Target, a DUF1367 family protein from Comamonas: MAGIQIVRNPSVQASPADRDVAMRVLLGHIDGLGEDNRKSWRRFLRRLLALEPGGIVEINTKQARLGWYHRKHMALELAFFNTQDKFPQFDRFRDWLKLGAGHVDWVPTINGMVPLPKSTSYSSMEQGEMERFHGHFVDFMRTDYAGTTLWPHLSQTQRIDMVEGILGGFDE

Starting design, a 65-residue minibinder: KKLSEEEKAEEFDDLKKMFRRFAKAALKKFEETPDPEDYDKVRKKLRERGKELRKIFREVMKELR

The site was a largely helical target surface. Nonpolar M74, L78, F81, F90, M162, I166 and F170 lay among charged R71, D85, R94 and D161, and two binder helices ran across them. All structures were modeled, and every binding effect is a prediction, not a measurement. Positions up to 65 below belong to the binder and higher ones to the target.

Mutant 1, F30I with R58D, had an unfavorable predicted effect on binding and gave no reliable pose. F30 had packed against target R71, M74 and L78, and R58 had formed a salt bridge with D85. Losing the ring or placing two acids together could each have been responsible.

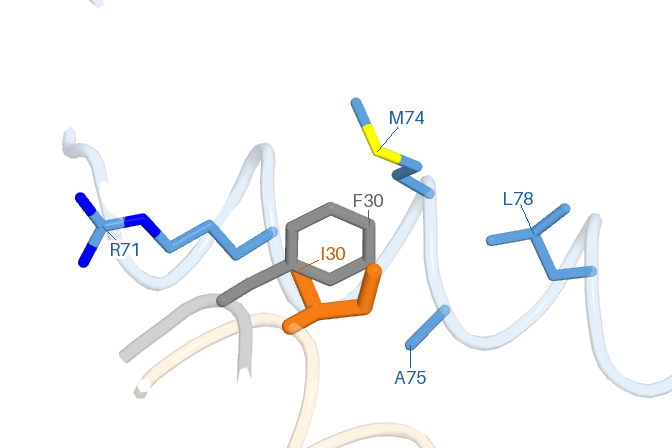
F30I beside target R71, M74, A75 and L78, with the old side chain gray, the new one orange and target residues blue. Dashes in these pictures mark polar contacts in a single prediction; only those that persist from model to model count as bonds in the text.

According to the prediction, mutant 2, A23Y with F57H, bound worse than the starting design, and its placement was uncertain. Tyrosine may have been too large where A23 met target F170, and histidine offered a more polar ring where F57 had touched T83, Q84 and W151.

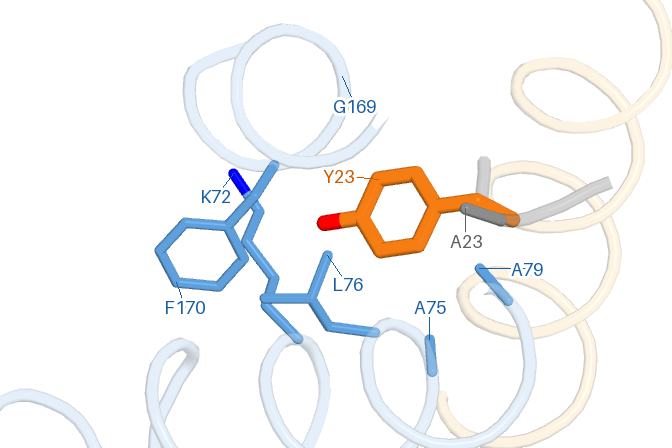
A23Y with target K72, A75, L76, A79, G169 and F170.

F19T in the first helix, mutant 3, produced much tighter predicted binding. Threonine kept the contacts with target T83 and I166 but gave up N82, while binder L53 now reached N82 and T83. The phenylalanine had probably crowded this spot, keeping the second helix from settling. This mutant became the working design.

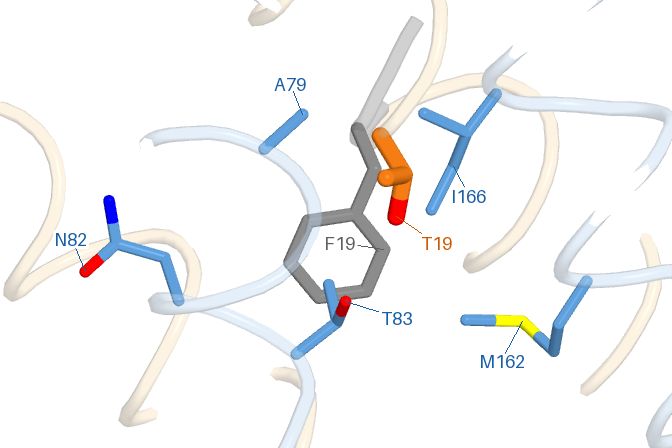
F19T with target A79, N82, T83, M162 and I166.

For mutant 4, combining F12L, R20F, K24S and R43L, the computed effect was strongly unfavorable. L12 no longer reached target D161, L43 lost M74, and F20 traded a hydrogen bond to the G165 backbone for packing on F170. Position 24 made little contact either way. The salt bridge from binder K16 to D161 also disappeared, so no single cause stood out.

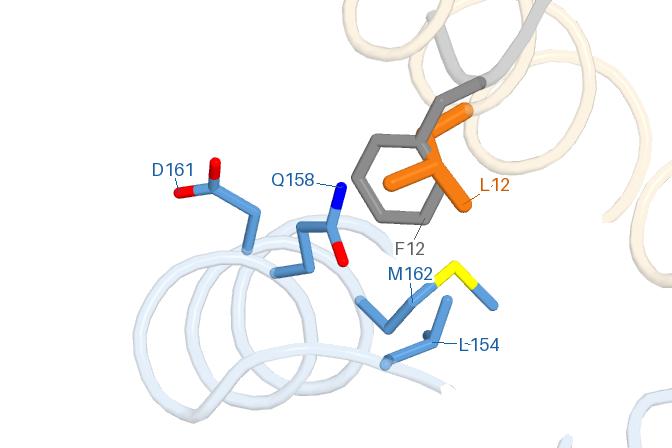
F12L with target L154, Q158, D161 and M162.

Mutant 5, L27F with F30Y, was predicted to bind about as well as the working design and was not kept. F27 added target W68 and K72 to the leucine's contacts with R71 and F170. However, Y30 lost L78, and binder Y39 lost its hydrogen bond to R71, so gains and losses may have canceled.

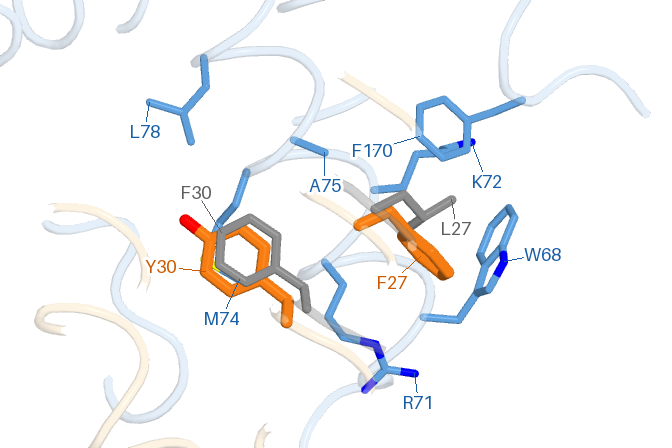
L27F and F30Y with target W68, R71, K72, M74, A75, L78 and F170.

A26E with L27F, mutant 6, produced much looser predicted binding, with no dependable model of the complex. Because L27F had been tolerated in mutant 5, suspicion fell on the glutamate, which put a longer, charged side chain where A26 had rested against target A75.

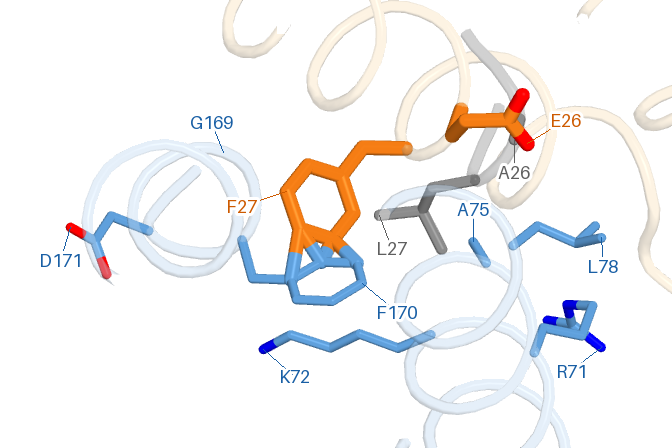
L27F and A26E with target R71, K72, A75, L78, G169, F170 and D171.

Mutant 7 carried F12R, L46V, R54H and R58Y, and the expected effect was highly unfavorable. It could not be placed with confidence. It removed both arginines that had paired with target D85, one of which, R54, had also hydrogen-bonded to the backbone of F81, Q84 and F87. It further shortened the side chain on L78 and introduced a charge near L154 and M162.

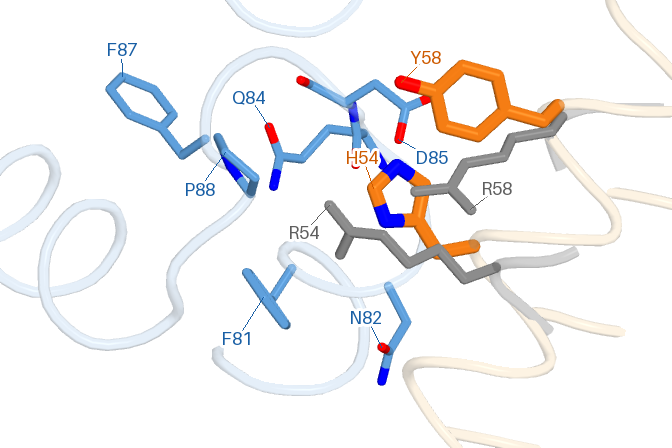
R54H and R58Y, laid onto the earlier design's pose, with target F81, N82, Q84, D85, F87 and P88.

By the prediction, mutant 8, A26M with L53T, bound far worse than the working design. M26 extended beyond target A75 to L78, while binder F22 lost L78, suggesting competition for space. T53 only grazed N82, whereas leucine had packed on both N82 and T83.

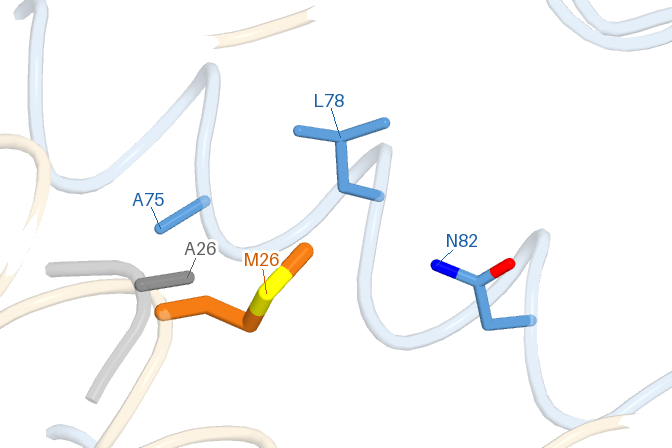
A26M with target A75, L78 and N82.

F30Y alone, mutant 9, produced much weaker modeled binding. The ring again lost target L78, and hydrogen bonds from binder R20 and R54 to the G165 and F87 backbones were lost. The added hydroxyl apparently suited this mostly nonpolar spot poorly, which implied that L27F had compensated for it in mutant 5.

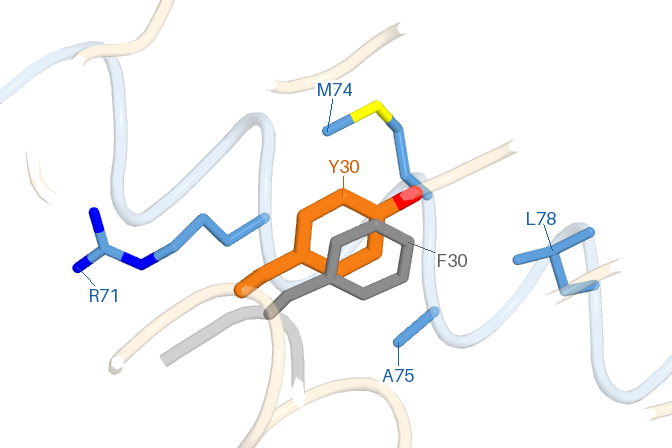
F30Y with target R71, M74, A75 and L78.

Mutant 10 combined R47L, L53V, R54K and F57Y in the second helix, with a favorable predicted effect. L47 added target F81 to L78 and F90, plausibly a better match for this hydrophobic patch than arginine. K54 kept the D85 salt bridge and the hydrogen bonds to the F81 and Q84 backbones, though not to F87. Y57 gained D85, and V53 retained only N82. Their shares could not be separated, and all four entered the working design.

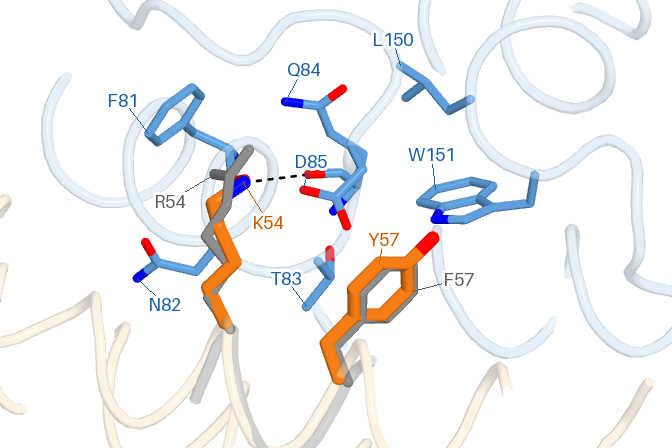
R54K and F57Y with target F81, N82, T83, Q84, D85, L150 and W151.

Mutant 11, F12M with R20E, was computed to bind less well than the working design. Methionine kept target M162 but lost L154 and Q158, suggesting that it filled the space less fully than the ring. E20 still packed on G169, so the contacts did not reveal any cost of reversing that charge.

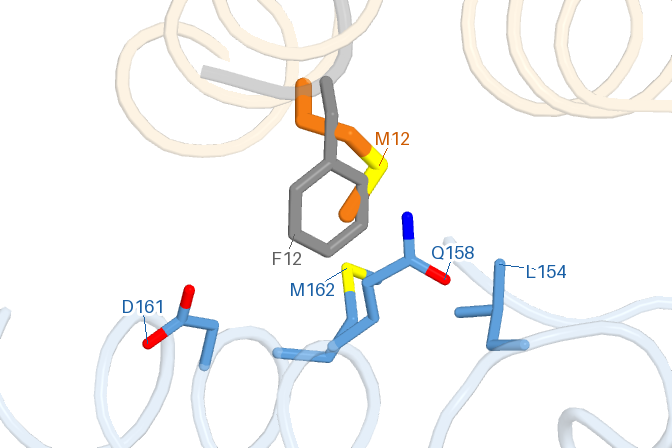
F12M with target L154, Q158, D161 and M162.

L27W with P34L, mutant 12, produced far looser predicted binding. W27 reached target W68 and K72, as F27 had, and L34 only brushed R71 from the binder's loop. The contacts did not explain the decline, although the indole's bulk or the loss of a loop-stiffening proline might have mattered.

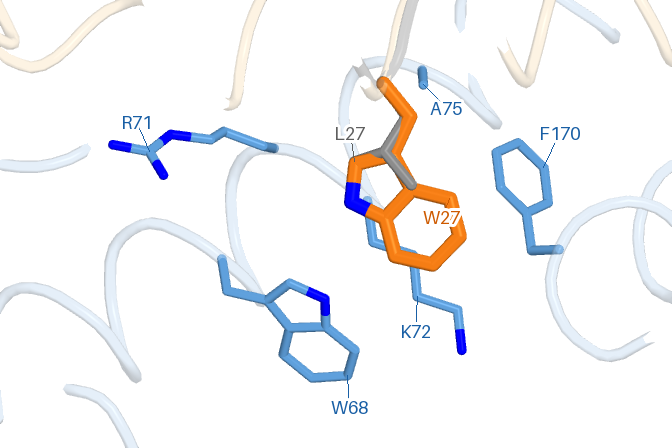
L27W with target W68, R71, K72, A75 and F170.

In mutant 13, F30Y with Y39D, the modeled effect was strongly unfavorable. D39 formed a salt bridge with target R71 and a hydrogen bond to Y122, but neither position 30 nor 39 still packed on M74, and Y30 again lost L78. Binder K54 also lost its D85 salt bridge. The new polar contacts apparently could not make up for these losses.

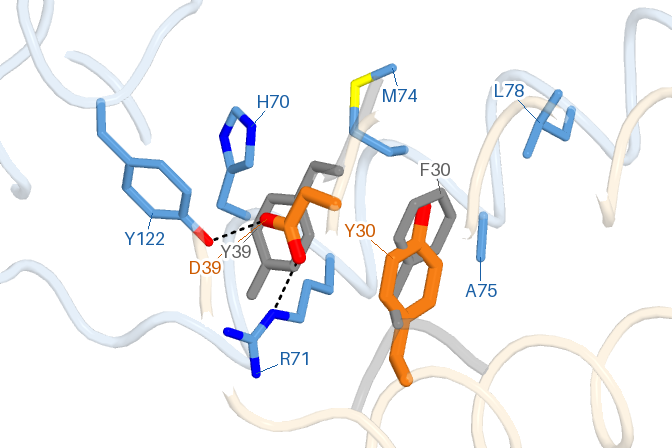
F30Y and Y39D with target H70, R71, M74, A75, L78 and Y122.

Mutant 14, bearing R20H, P36Y, Y39T and Y57R, was predicted to bind much worse than the working design, and no trustworthy pose emerged. It altered the residues facing target G169 and Y122 and removed two rings, Y39 from R71 and M74 and Y57 from the patch around W151. Any of these changes could have contributed.

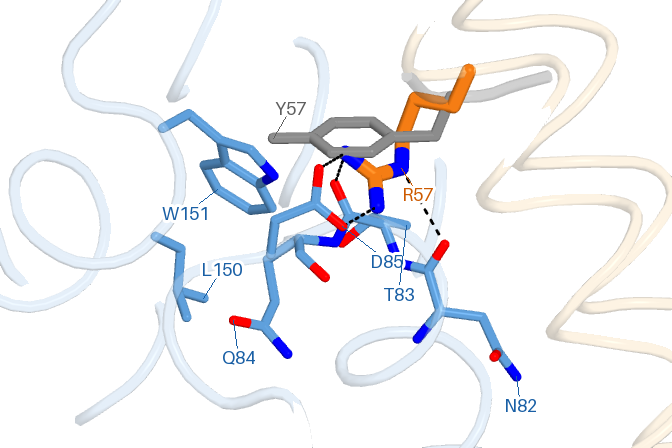
Y57R with target N82, T83, Q84, D85, L150 and W151.

K24V with M61Y, mutant 15, produced looser computed binding. Valine kept target G169 but lost E172, an acidic neighbor suited to lysine. Tyrosine touched H153 instead of L154, giving up a nonpolar contact that the flexible methionine had made.

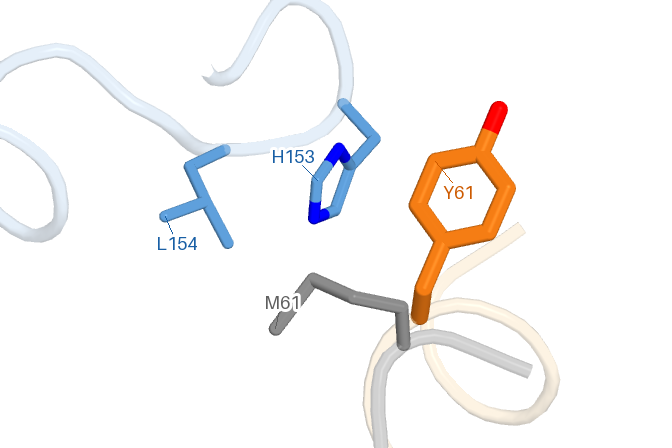
M61Y with target H153 and L154.

The predicted effect of mutant 16, R20H with L47G, was very unfavorable. H20 scarcely touched target G165 and G169. Glycine abandoned L78, F81 and F90, and binder K54 lost its packing on F81 and its D85 salt bridge. Uncovering that patch with a residue that also destabilizes helices was a likely cause, though it was not isolated.

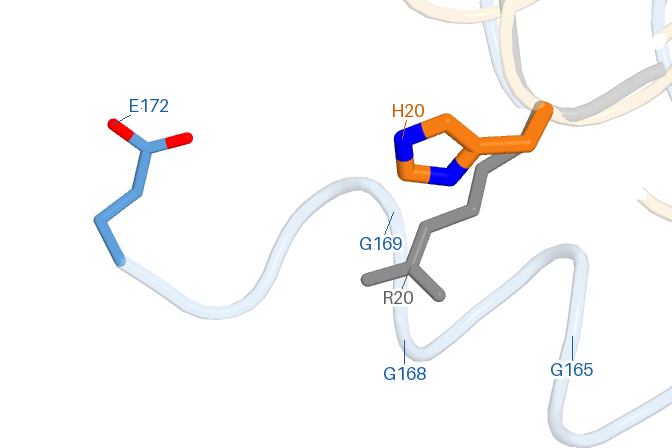
R20H with target G165, G168, G169 and E172.

According to the prediction, mutant 17, K16I with R43E, bound better than the working design. R43 had sat near the like-charged target R94, whereas E43 formed a salt bridge with it, keeping F90 but losing L78. I16 gave up a salt bridge with D161, still packed on it, and gained M162 and G165. Charge matching and nonpolar packing may both have helped, and both substitutions were carried forward.

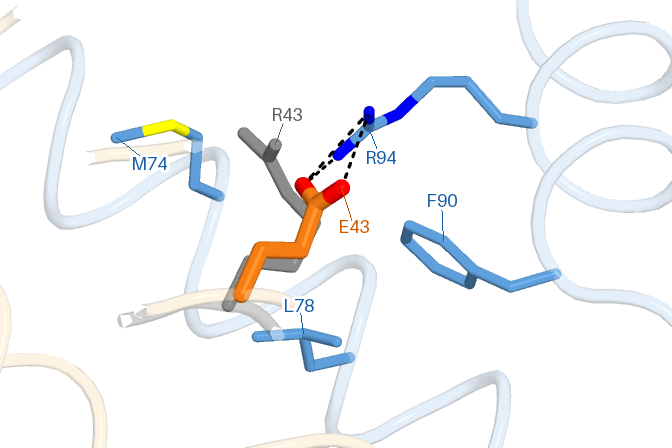
R43E with target M74, L78, F90 and R94.

R20K, L27Y, K54R and R58H together, mutant 18, produced roughly equivalent predicted binding and were not adopted. Y27 added target W68 and K72, while K20 lost the hydrogen bond to the G165 backbone. Neither R54 nor H58 formed a salt bridge with D85, although H58 hydrogen-bonded to it and R54 kept the bonds to the F81 and Q84 backbones. These changes may have offset one another.

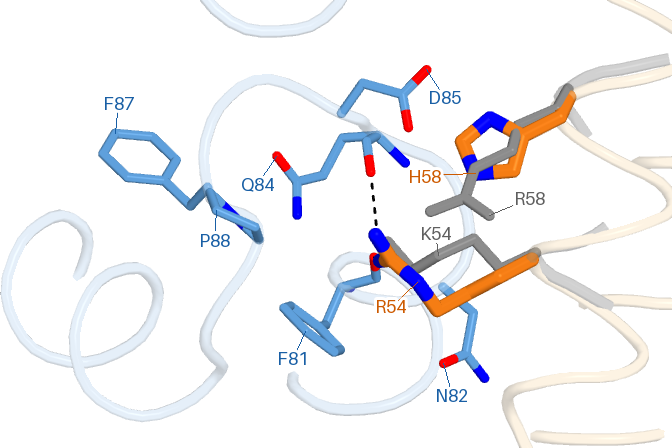
K54R and R58H with target F81, N82, Q84, D85, F87 and P88.

Mutant 19, F22I, had a strongly unfavorable computed effect. The phenylalanine had packed on target L78 and A79, but isoleucine made no lasting contact, and binder K54 lost N82 and its D85 salt bridge. Hydrophobicity alone seemed insufficient here without the reach of the ring.

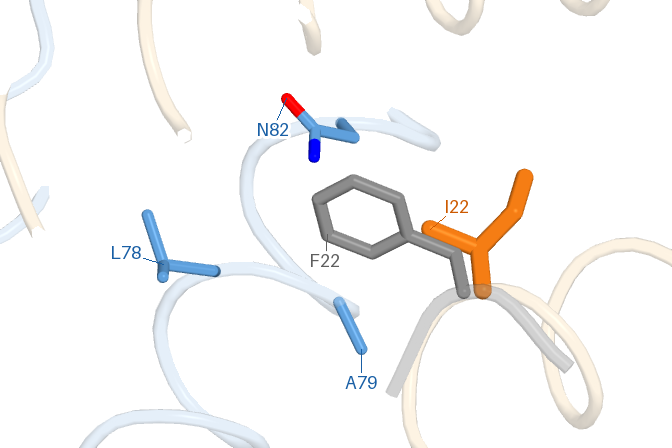
F22I with target L78, A79 and N82.

The best design overall was mutant 17, carrying K16I, F19T, R43E, R47L, L53V, R54K and F57Y. Its interface was modeled with confidence, and it was predicted to bind far better than the starting design.

Final design: KKLSEEEKAEEFDDLIKMTRRFAKAALKKFEETPDPEDYDKVEKKLLERGKEVKKIYREVMKELR

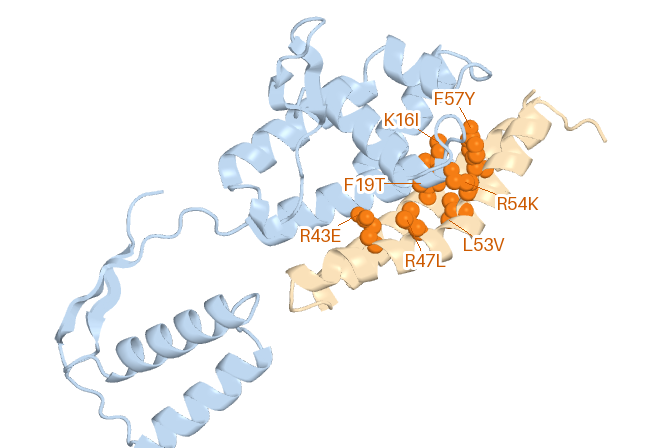
The final complex, with the target pale blue, the binder pale orange and side chains that differ from the start as orange spheres.

For this target, the predictions favored nonpolar coverage of the patch around L78, with phenylalanine at binder positions 22 and 30 and a small threonine at 19, beside T83 and I166. Single substitutions supported those three choices. The other preferences rested on combined changes: leucine at 47 against F81 and F90, isoleucine at 16 near M162, aromatic rings at 12, 39 and 57, and alanine at 23 and 26. Around this core, the favored designs matched the target's charges, with glutamate at 43 facing R94 and basic residues at 54 and 58 facing D85, while 54 also hydrogen-bonded to the target backbone.

The predictions argued against bulk at 19, 23 or 26, isoleucine at 22, tyrosine at 30 and glycine at 47. Larger rings at 27 reached more of the target, but no mutant carrying one was predicted to outperform the working design.